# Mutating a minibinder against an Actinomycetes cyclase/dehydrase

The target was a cyclase/dehydrase from Actinomycetes.

Target sequence: MADESTQSIVVDAPAEQIMAVIADFAAYPTWAAAVKQTEVLSRFEDGRGEQVTFTLDAGPFKDVYTLAYDWADDGLSVDWNLVKGQMQRSQKGRYALSEANGRTTVTYTLSVQLVVPMIGLFRRKAEKMVMDTALKELKRRVEQH

Starting binder: DEEELKKILEFAKKDPDLMNLLKEIADYIIDEFKKNGDASPEEVYELIFQQFYAVAMLVALNQ

Predicted structure:
């Protein structure tokens, strides 16, 4: 998509292990620096989170937002979109996992529109910075397990 | 406001890539106003501040 930003990283782990970390929202505050708190509002029949509220507290910036998740049956991707948020107008995201030789390429696709308008070029650059940080933290978390 | 700008810049100092992006934003906006010169200094400042806040907020989502 023309308005989406994409970034990838290679993680030395099977896809199943990575997806399990992505799905463990209660643990996010222990490894995702910006996340202060999570609350799983609802769950699918298999126990994975359907709607999750995140509390962000990063320096002068605070936000509380709720994402709705859609987990692929094959365990190789997950999509989400914004249900509501104080500072965000919309968010769409995706992790897609491709495993080969005991290593997995994690591709993160993200599009965020804040309530404050942004110049598109700079929005895309900011999204890539966000995704790079998130992917590095995910890699570190997974590889230290 | 000036106090909020100071907080944004203190946050951005911790991340050289973010600080460089903020510089790019300011340069871009100033250059656009030089080319299309109808905005007041106050309008230029307010646009720069708005973009600084929005970009730093977006980046902070994963700090």
């Amino acid at each position: 998509m023309a308005d989406e930003s994409t970034q990838s990283i290679v993680v030395d782990a099977p896809a199943e292990q990575i997806m399990a970390v992505i799905a463990d929202f209660a643990a996010y505050p222990t490894w995702a620096a910006a996340v202060k708190q999570t609350e799983v509002l609802s769950r699918f029949e298999d126990g994975r989170g359907e709607q999750v509220t995140f509390t962000l507290d990063a320096g002068p910036f605070k936000d509380v937002y709720t994402l709705a998740y859609d987990w692929a049956d094959d365990g190789l991707s997950v999509d989400w979109n914004l249900v509501k948020g104080q500072m965000q107008r919309s968010q769409k995201g995706r992790y897609a996992l491709s495993e080969a030789n005991g290593r997995t390429t994690v591709t993160y696709t993200l599009s965020v529109q804040l309530v404050v308008p942004m110049i598109g070029l700079f929005r895309r650059k900011a999204e890539k910075m966000v995704m790079d940080t998130a992917l590095k933290e995910l890699k570190r978390r997974v590889e230290q397990h | 406001d000036e106090e909020e700008l100071k907080k944004i810049l203190e946050f951005a100092k911790k991340d050289p890539d973010l600080m460089n992006l903020l510089k790019e934003i300011a340069d871009y906006i100033i250059d656009e106003f030089k080319k299309n010169g109808d905005a007041s200094p106050e309008e230029v400042y307010e646009l720069i501040f708005q973009q600084f806040y929005a970009v730093a907020m977006l980046v902070a989502l994963n700090q």

Every complex described here was modeled, and the binding outcomes are predictions from those models, not measurements.

## M57L and L61F

Both mutations sat in binder helix 3, where Met57 touched target Phe61, Met87 and Leu114, and Leu61 touched target Leu56. When the pair was modeled, the complex was essentially unaffected, so the starting design remained the parent sequence.

Leu57 kept the methionine's partners, the new phenylalanine added target Asp63, Gln88 and Leu114, and binder Asn62 gained a hydrogen bond to the backbone of target Val130. This patch apparently tolerated other hydrophobic shapes without rewarding the extra contact.

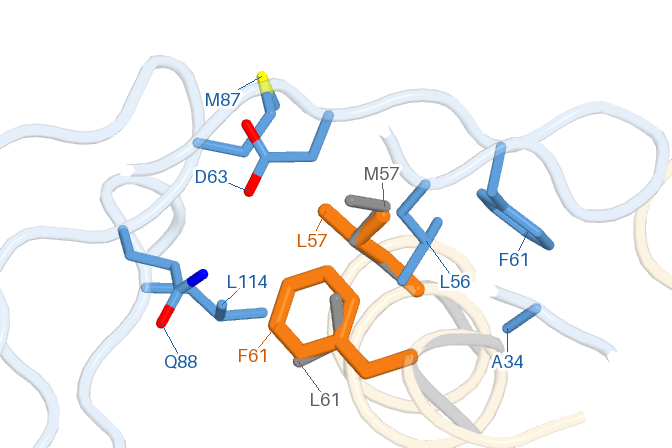
L61F and M57L near target Leu56, Phe61, Met87 and Leu114, with old side chains in gray, new ones in orange and target residues in blue. These views use one predicted model apiece and draw its polar contacts as dashes; some don't hold up in repeat predictions, and the text doesn't count them.

## F11I and D15V

Phe11 in binder helix 1 lay across target Ala58, Gly59, Pro60 and Phe61, while the binder's loop residue Asp15 grazed target Met129. After these mutations, the predicted affinity was lower, and neither was kept.

Ile11 reached only target Pro60 and Phe61. Val15 remained peripheral, although binder Asp17 now met target Met129. A likely explanation is that a branched aliphatic side chain covered this target loop less well than a flat ring.

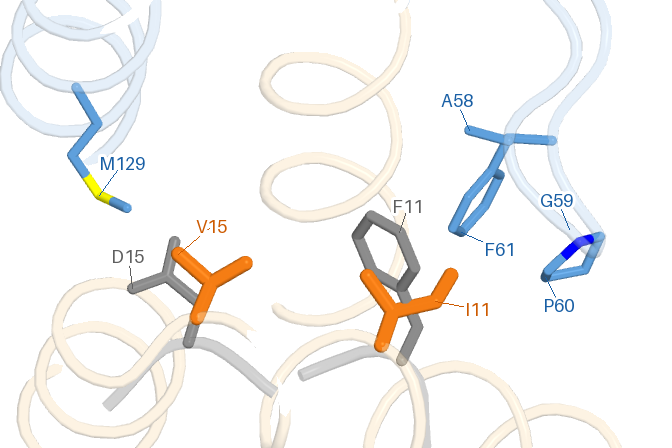
F11I and D15V with target Ala58 through Phe61 and Met129.

## F11L, L21F, E24A and L61F

This mutant changed binder Phe11, on the target's Ala58 to Phe61 loop, and binder Leu61, against target Leu56. In helix 2 it replaced Leu21, which touched target Phe122, Lys125 and Ala126, and Glu24, which formed a salt bridge with that lysine. Our model estimated that the set greatly diminished binding, and it was dropped.

No reliable binding pose emerged. Losing both the ring at position 11 and the salt bridge could have been responsible, but the four effects could not be separated.

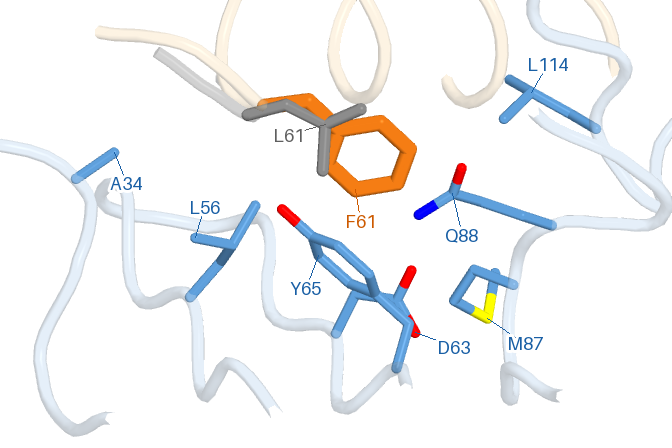
L61F among target Leu56, Asp63, Tyr65, Met87 and Gln88.

## V55A and M57A

In binder helix 3, Val55 rested on target Met118, and Met57 on target Phe61, Met87 and Leu114. When the two alanines were modeled, the complex was stabilized, and this mutant became the parent sequence.

Ala55 only brushed target Met118 and Ala126, while Ala57 kept target Phe61 and Met87. Binder Ile29, Ala54 and Leu58 also lost their packing against target Ile119, Val116 and Met118, respectively. These losses did not explain the gain. Alanine favors helices much more than valine does, so a steadier helix 3 is one possibility.

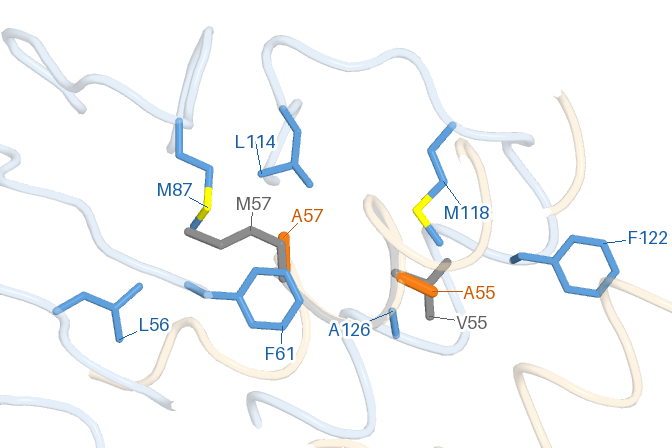
M57A and V55A with target Phe61, Met87, Leu114, Met118 and Ala126.

## Q51Y and L61V

Gln51 in binder helix 3 hydrogen-bonded to the backbone of target Pro117 and Ile119 and lay against Met118 and Ile119. Binder Leu61 now touched target Met87 and Gln88. After the mutations, the predicted affinity was much lower, so the parent sequence stood.

The mutant could not be placed on the target with confidence. A glutamine amide can donate and accept hydrogen bonds along an exposed backbone, and tyrosine probably could not reproduce that geometry. Shortening binder residue 61 may have added to the loss.

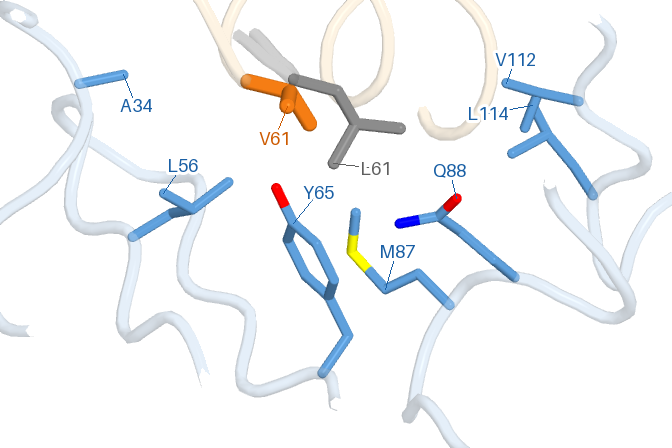
L61V beside target Leu56, Met87, Gln88 and Val112.

## E4M, D15N, S40T and A57M

Binder Glu4 (helix 1) and Ser40 (a loop) had no persistent target contacts. Asp15 skimmed target Met129, and Ala57 touched target Phe61 and Met87. Our model estimated that these mutations left binding about the same, and none was carried forward.

Met4 reached target Pro60, and Met57 added target Leu114 and Val116, while the loop positions gained nothing. Nearby contacts shifted both ways, with binder Phe11 trading target Phe61 for Gly59. Restoring methionine at no evident cost suggested that position 57 was permissive, though the other mutations could have masked an effect.

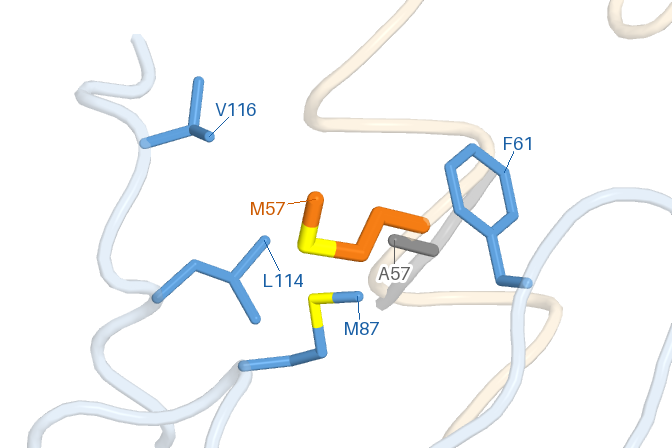
A57M with target Phe61, Met87, Leu114 and Val116.

## A56V and L61S

In binder helix 3, Ala56 contacted target Phe61, and Leu61 contacted target Met87 and Gln88. When this pair was modeled, the complex was destabilized, and the mutant was set aside.

Val56 still met target Phe61, but binder Phe11 lost its contact with that ring. Ser61 made only glancing contacts, while binder Asn62 picked up target Val130. Serine was plausibly too small and polar to replace leucine, and the bulkier valine may also have disturbed the packing around target Phe61.

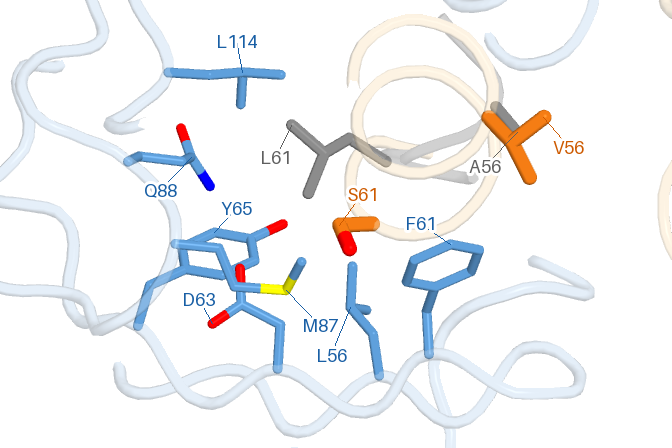
L61S and A56V near target Leu56, Phe61, Tyr65, Met87 and Gln88.

## K7T, F11Y, E24Y and L58R

In binder helix 1, Lys7 touched target Pro60, and Phe11 touched target Ala58, Pro60 and Phe61. Binder Glu24 paired with target Lys125, and Leu58 in helix 3 lay against target Arg123, Ala126 and Glu127. After all four mutations, the computed affinity was far lower, and the parent sequence was retained.

There was no trustworthy pose to inspect. Putting a charged arginine into a packed leucine site was a reasonable suspect, as was removing the salt bridge, but neither was tested alone.

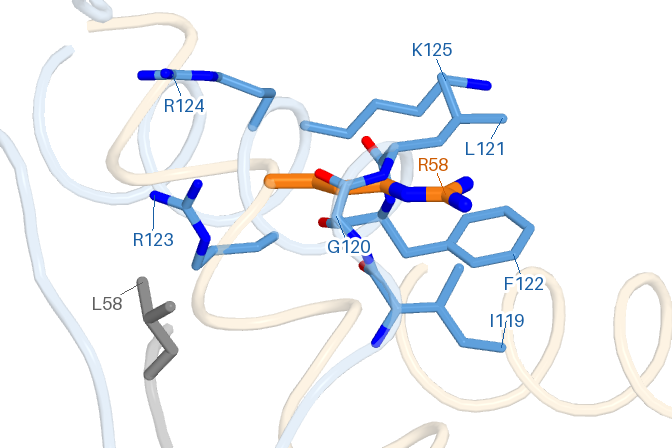
L58R, with the mutant superimposed on the parent's pose, beside target Ile119 through Lys125.

## Y28Q and I29F

Tyr28 in binder helix 2 covered target Ile119 and Phe122, and its neighbor Ile29 lightly touched Ile119. Our model estimated that the two mutations sharply diminished binding, so they were discarded.

Gln28 retained only target Phe122, while Phe29 settled against Ile119. That hydrophobic patch probably preferred a ring at binder position 28 to a flexible amide. A ring at 29 did not compensate and may itself have been too bulky.

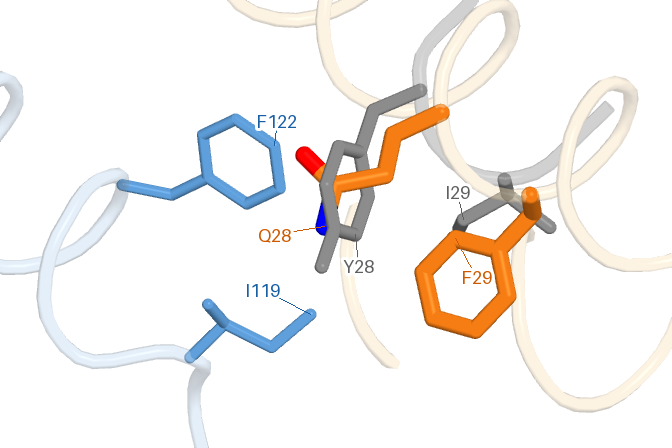
Y28Q and I29F with target Ile119 and Phe122.

## L21E and L58H

Both binder leucines faced the same target helix: Leu21 touched its Phe122, Lys125, Ala126 and Met129, and Leu58 its Arg123, Ala126 and Glu127. When the replacements were modeled, the complex was strongly destabilized, and the parent sequence stayed.

The model found no convincing arrangement for this mutant. Although that target helix carries charges, the leucines seem to have used its nonpolar surface, where burying glutamate or histidine would mean a costly loss of hydration.

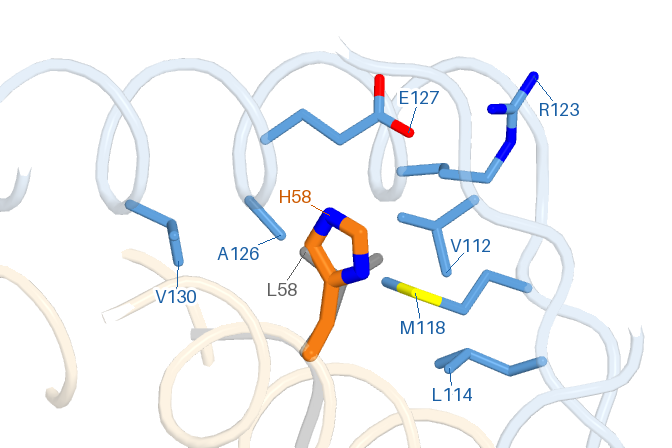
L58H among target Val112, Leu114, Arg123, Ala126 and Glu127.

## F11Y, D15N, F49S and N62A

Binder Phe11 lay on target Ala58, Pro60 and Phe61, and Asp15 grazed target Met129. In binder helix 3, Phe49 had no lasting target contact, while Asn62 touched target Ala34 and hydrogen-bonded to Glu137. After these mutations, the predicted affinity was higher, and all four entered the parent sequence.

Tyr11 kept the same partners, Asn15 stayed marginal, and Ser49 remained off the interface. Ala62 now nestled against target Val130 and Thr133. Elsewhere, binder Ile29 regained target Ile119, and Leu58 lost target Glu127. A snug methyl group at position 62 may have been worth more than the hydrogen bond, though no single mutation could be credited.

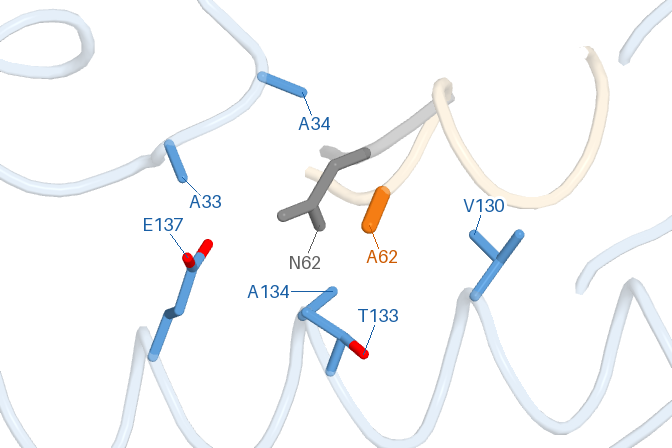
N62A with target Ala34, Val130, Thr133 and Glu137.

## A56R and A62L

In binder helix 3, Ala56 sat against target Phe61, and Ala62 against target Val130 and Thr133. Our model estimated that replacing them greatly diminished binding, so both alanines stayed.

Arg56 kept target Phe61 and hydrogen-bonded to the backbone of target Ala58, while Leu62 exchanged target Thr133 for Leu110. Binder Leu58 and Leu61 gained contacts, but Tyr11, Gln50 and Val59 lost target Phe61, Val116 and Ala126, respectively. The larger side chains probably shifted how the helix sat.

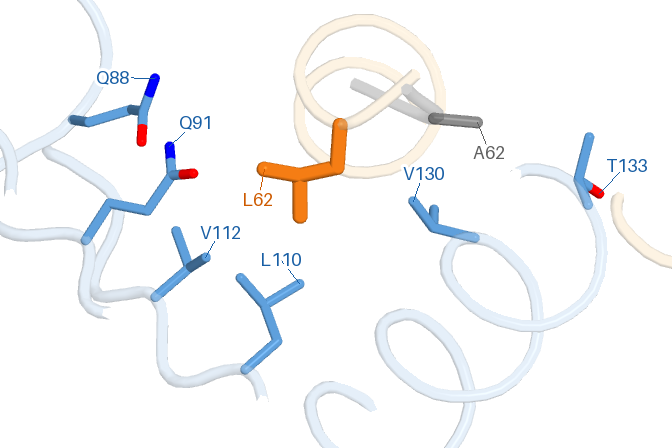
A62L near target Leu110, Val112, Val130 and Thr133.

## Y11W and L21F

Binder Tyr11 touched target Ala58, Pro60 and Phe61, and binder Leu21 touched target Phe122, Lys125, Ala126 and Met129. When these mutations were modeled, the complex was stabilized, and the mutant became the parent sequence.

Trp11 also covered target Gly59, and Phe21 kept the leucine's partners. Binder Leu58 traded target Arg123 for Leu114 and Glu127, and Leu61 gained target Val112, while Lys7 and Tyr28 lost target Pro60 and Ile119, respectively. Broader rings plausibly fitted these surfaces more fully, though either could have supplied the gain. L21F had also appeared in a discarded mutant, which shows why a group's result cannot be assigned to each member.

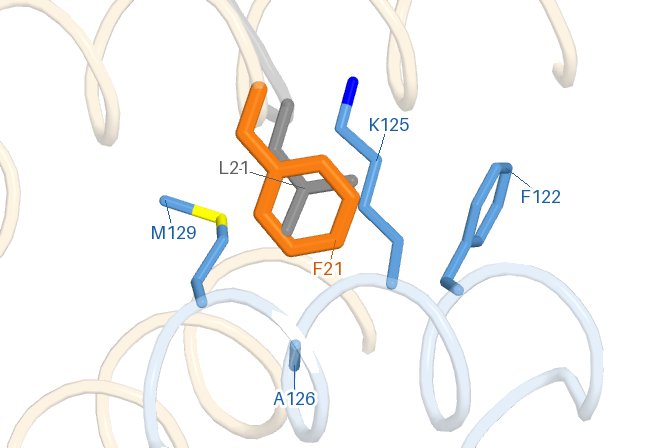
L21F with target Phe122, Lys125, Ala126 and Met129.

## F21Y and A62Y

Binder Phe21 rested on target Phe122, Lys125, Ala126 and Met129, and binder Ala62 on target Val130 and Thr133. After both became tyrosine, the expected affinity was much lower, and neither was kept.

Tyr21 preserved its contacts and added a hydrogen bond to the backbone of target Phe122. Tyr62 left the alanine's site and merely skimmed target Ala34, Leu56, Tyr65 and Ala134. As with leucine, excess bulk at position 62 seemed the likelier problem, although burying a hydroxyl at 21 could also have been costly.

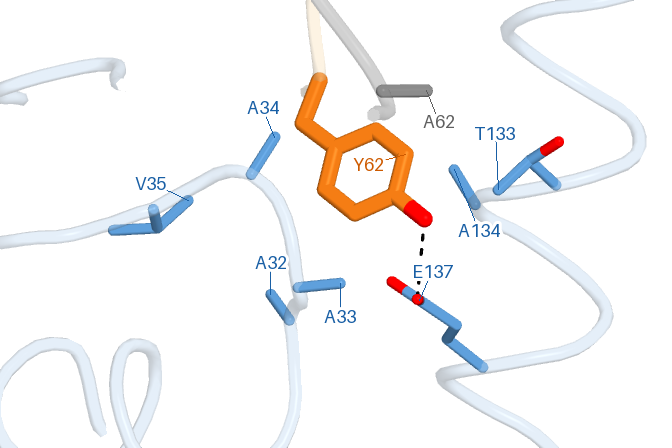
A62Y near target Ala33, Ala34, Thr133, Ala134 and Glu137.

## W11F, F21L, A57M and A62N

These mutations restored four starting residues. Binder Trp11 had covered target Ala58 through Phe61, and Phe21 had touched target Phe122, Lys125, Ala126 and Met129. Ala57 had met target Phe61 and Met87, and Ala62 target Val130 and Thr133. Our model estimated that the reversions greatly diminished binding, so the parent sequence stood.

Phe11 touched the same loop residues with a smaller ring, Leu21 lost target Met129, and Asn62 made only faint contacts. Met57 added target Leu114 and Val116. Because methionine had been tolerated there before, the loss more likely came from some combination of positions 11, 21 and 62.

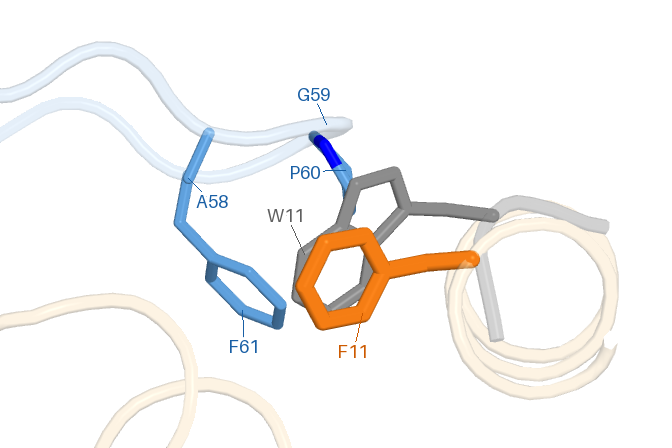
W11F against target Ala58, Gly59, Pro60 and Phe61.

## E4K and Y28F

Binder Glu4 just reached target Pro60, and Tyr28 lay against target Leu121 and Phe122. When this pair was modeled, the complex was about as stable as before, and the parent sequence was kept.

Lys4 made no consistent contact, and Phe28 retained target Phe122 but not Leu121. Alongside the earlier glutamine mutant, this suggested that the ring at position 28 mattered more than its hydroxyl.

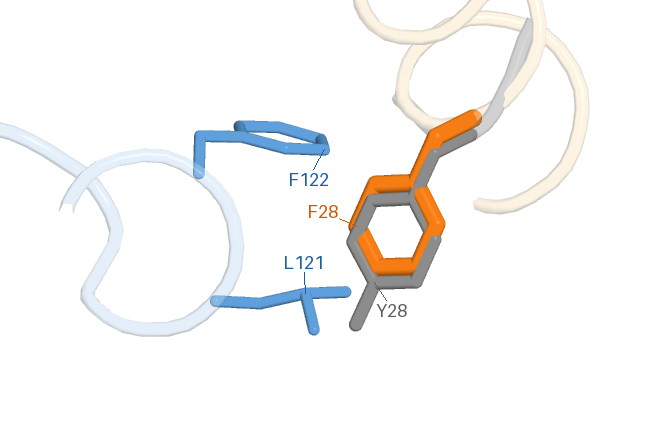
Y28F beside target Leu121 and Phe122.

## The final design and what the predictions favor

The best design was the mutant produced by Y11W and L21F, whose predicted binding was far better than the starting binder's. Relative to the start, it carried F11W, D15N, L21F, F49S, V55A, M57A and N62A, and its interface was modeled with confidence.

Final sequence: DEEELKKILEWAKKNPDLMNFLKEIADYIIDEFKKNGDASPEEVYELISQQFYAAAALVALAQ

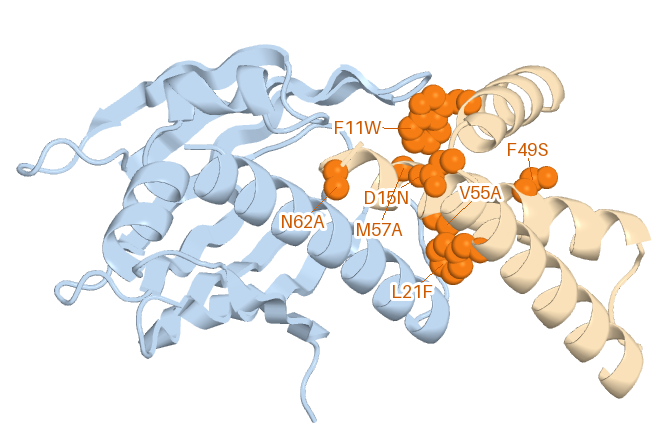
The final complex, with the target in pale blue, the binder in pale orange and side chains that differ from the start as orange spheres.

The predictions favored aromatic side chains on the binder's first two helices: tryptophan at 11 over the target's Ala58 to Phe61 loop, phenylalanine at 21 against the target helix from Phe122 to Met129, and tyrosine or phenylalanine at 28 on target Phe122. They also supported keeping binder Glu24 for its salt bridge to target Lys125, and Gln51 for its hydrogen bonds to the target backbone.

Along binder helix 3, they favored leucine at 58, a sizable hydrophobic residue at 61, and alanine at 55, 56 and 62, while 57 appeared more forgiving. They argued against bulk at 56 and 62, aliphatic residues at 11, and charged or strongly polar residues at 21, 28, 58 and 61. New hydrogen bonds did not rescue mutants whose packing was disturbed. Since every mutant combined several mutations, these preferences for individual positions remain inferences.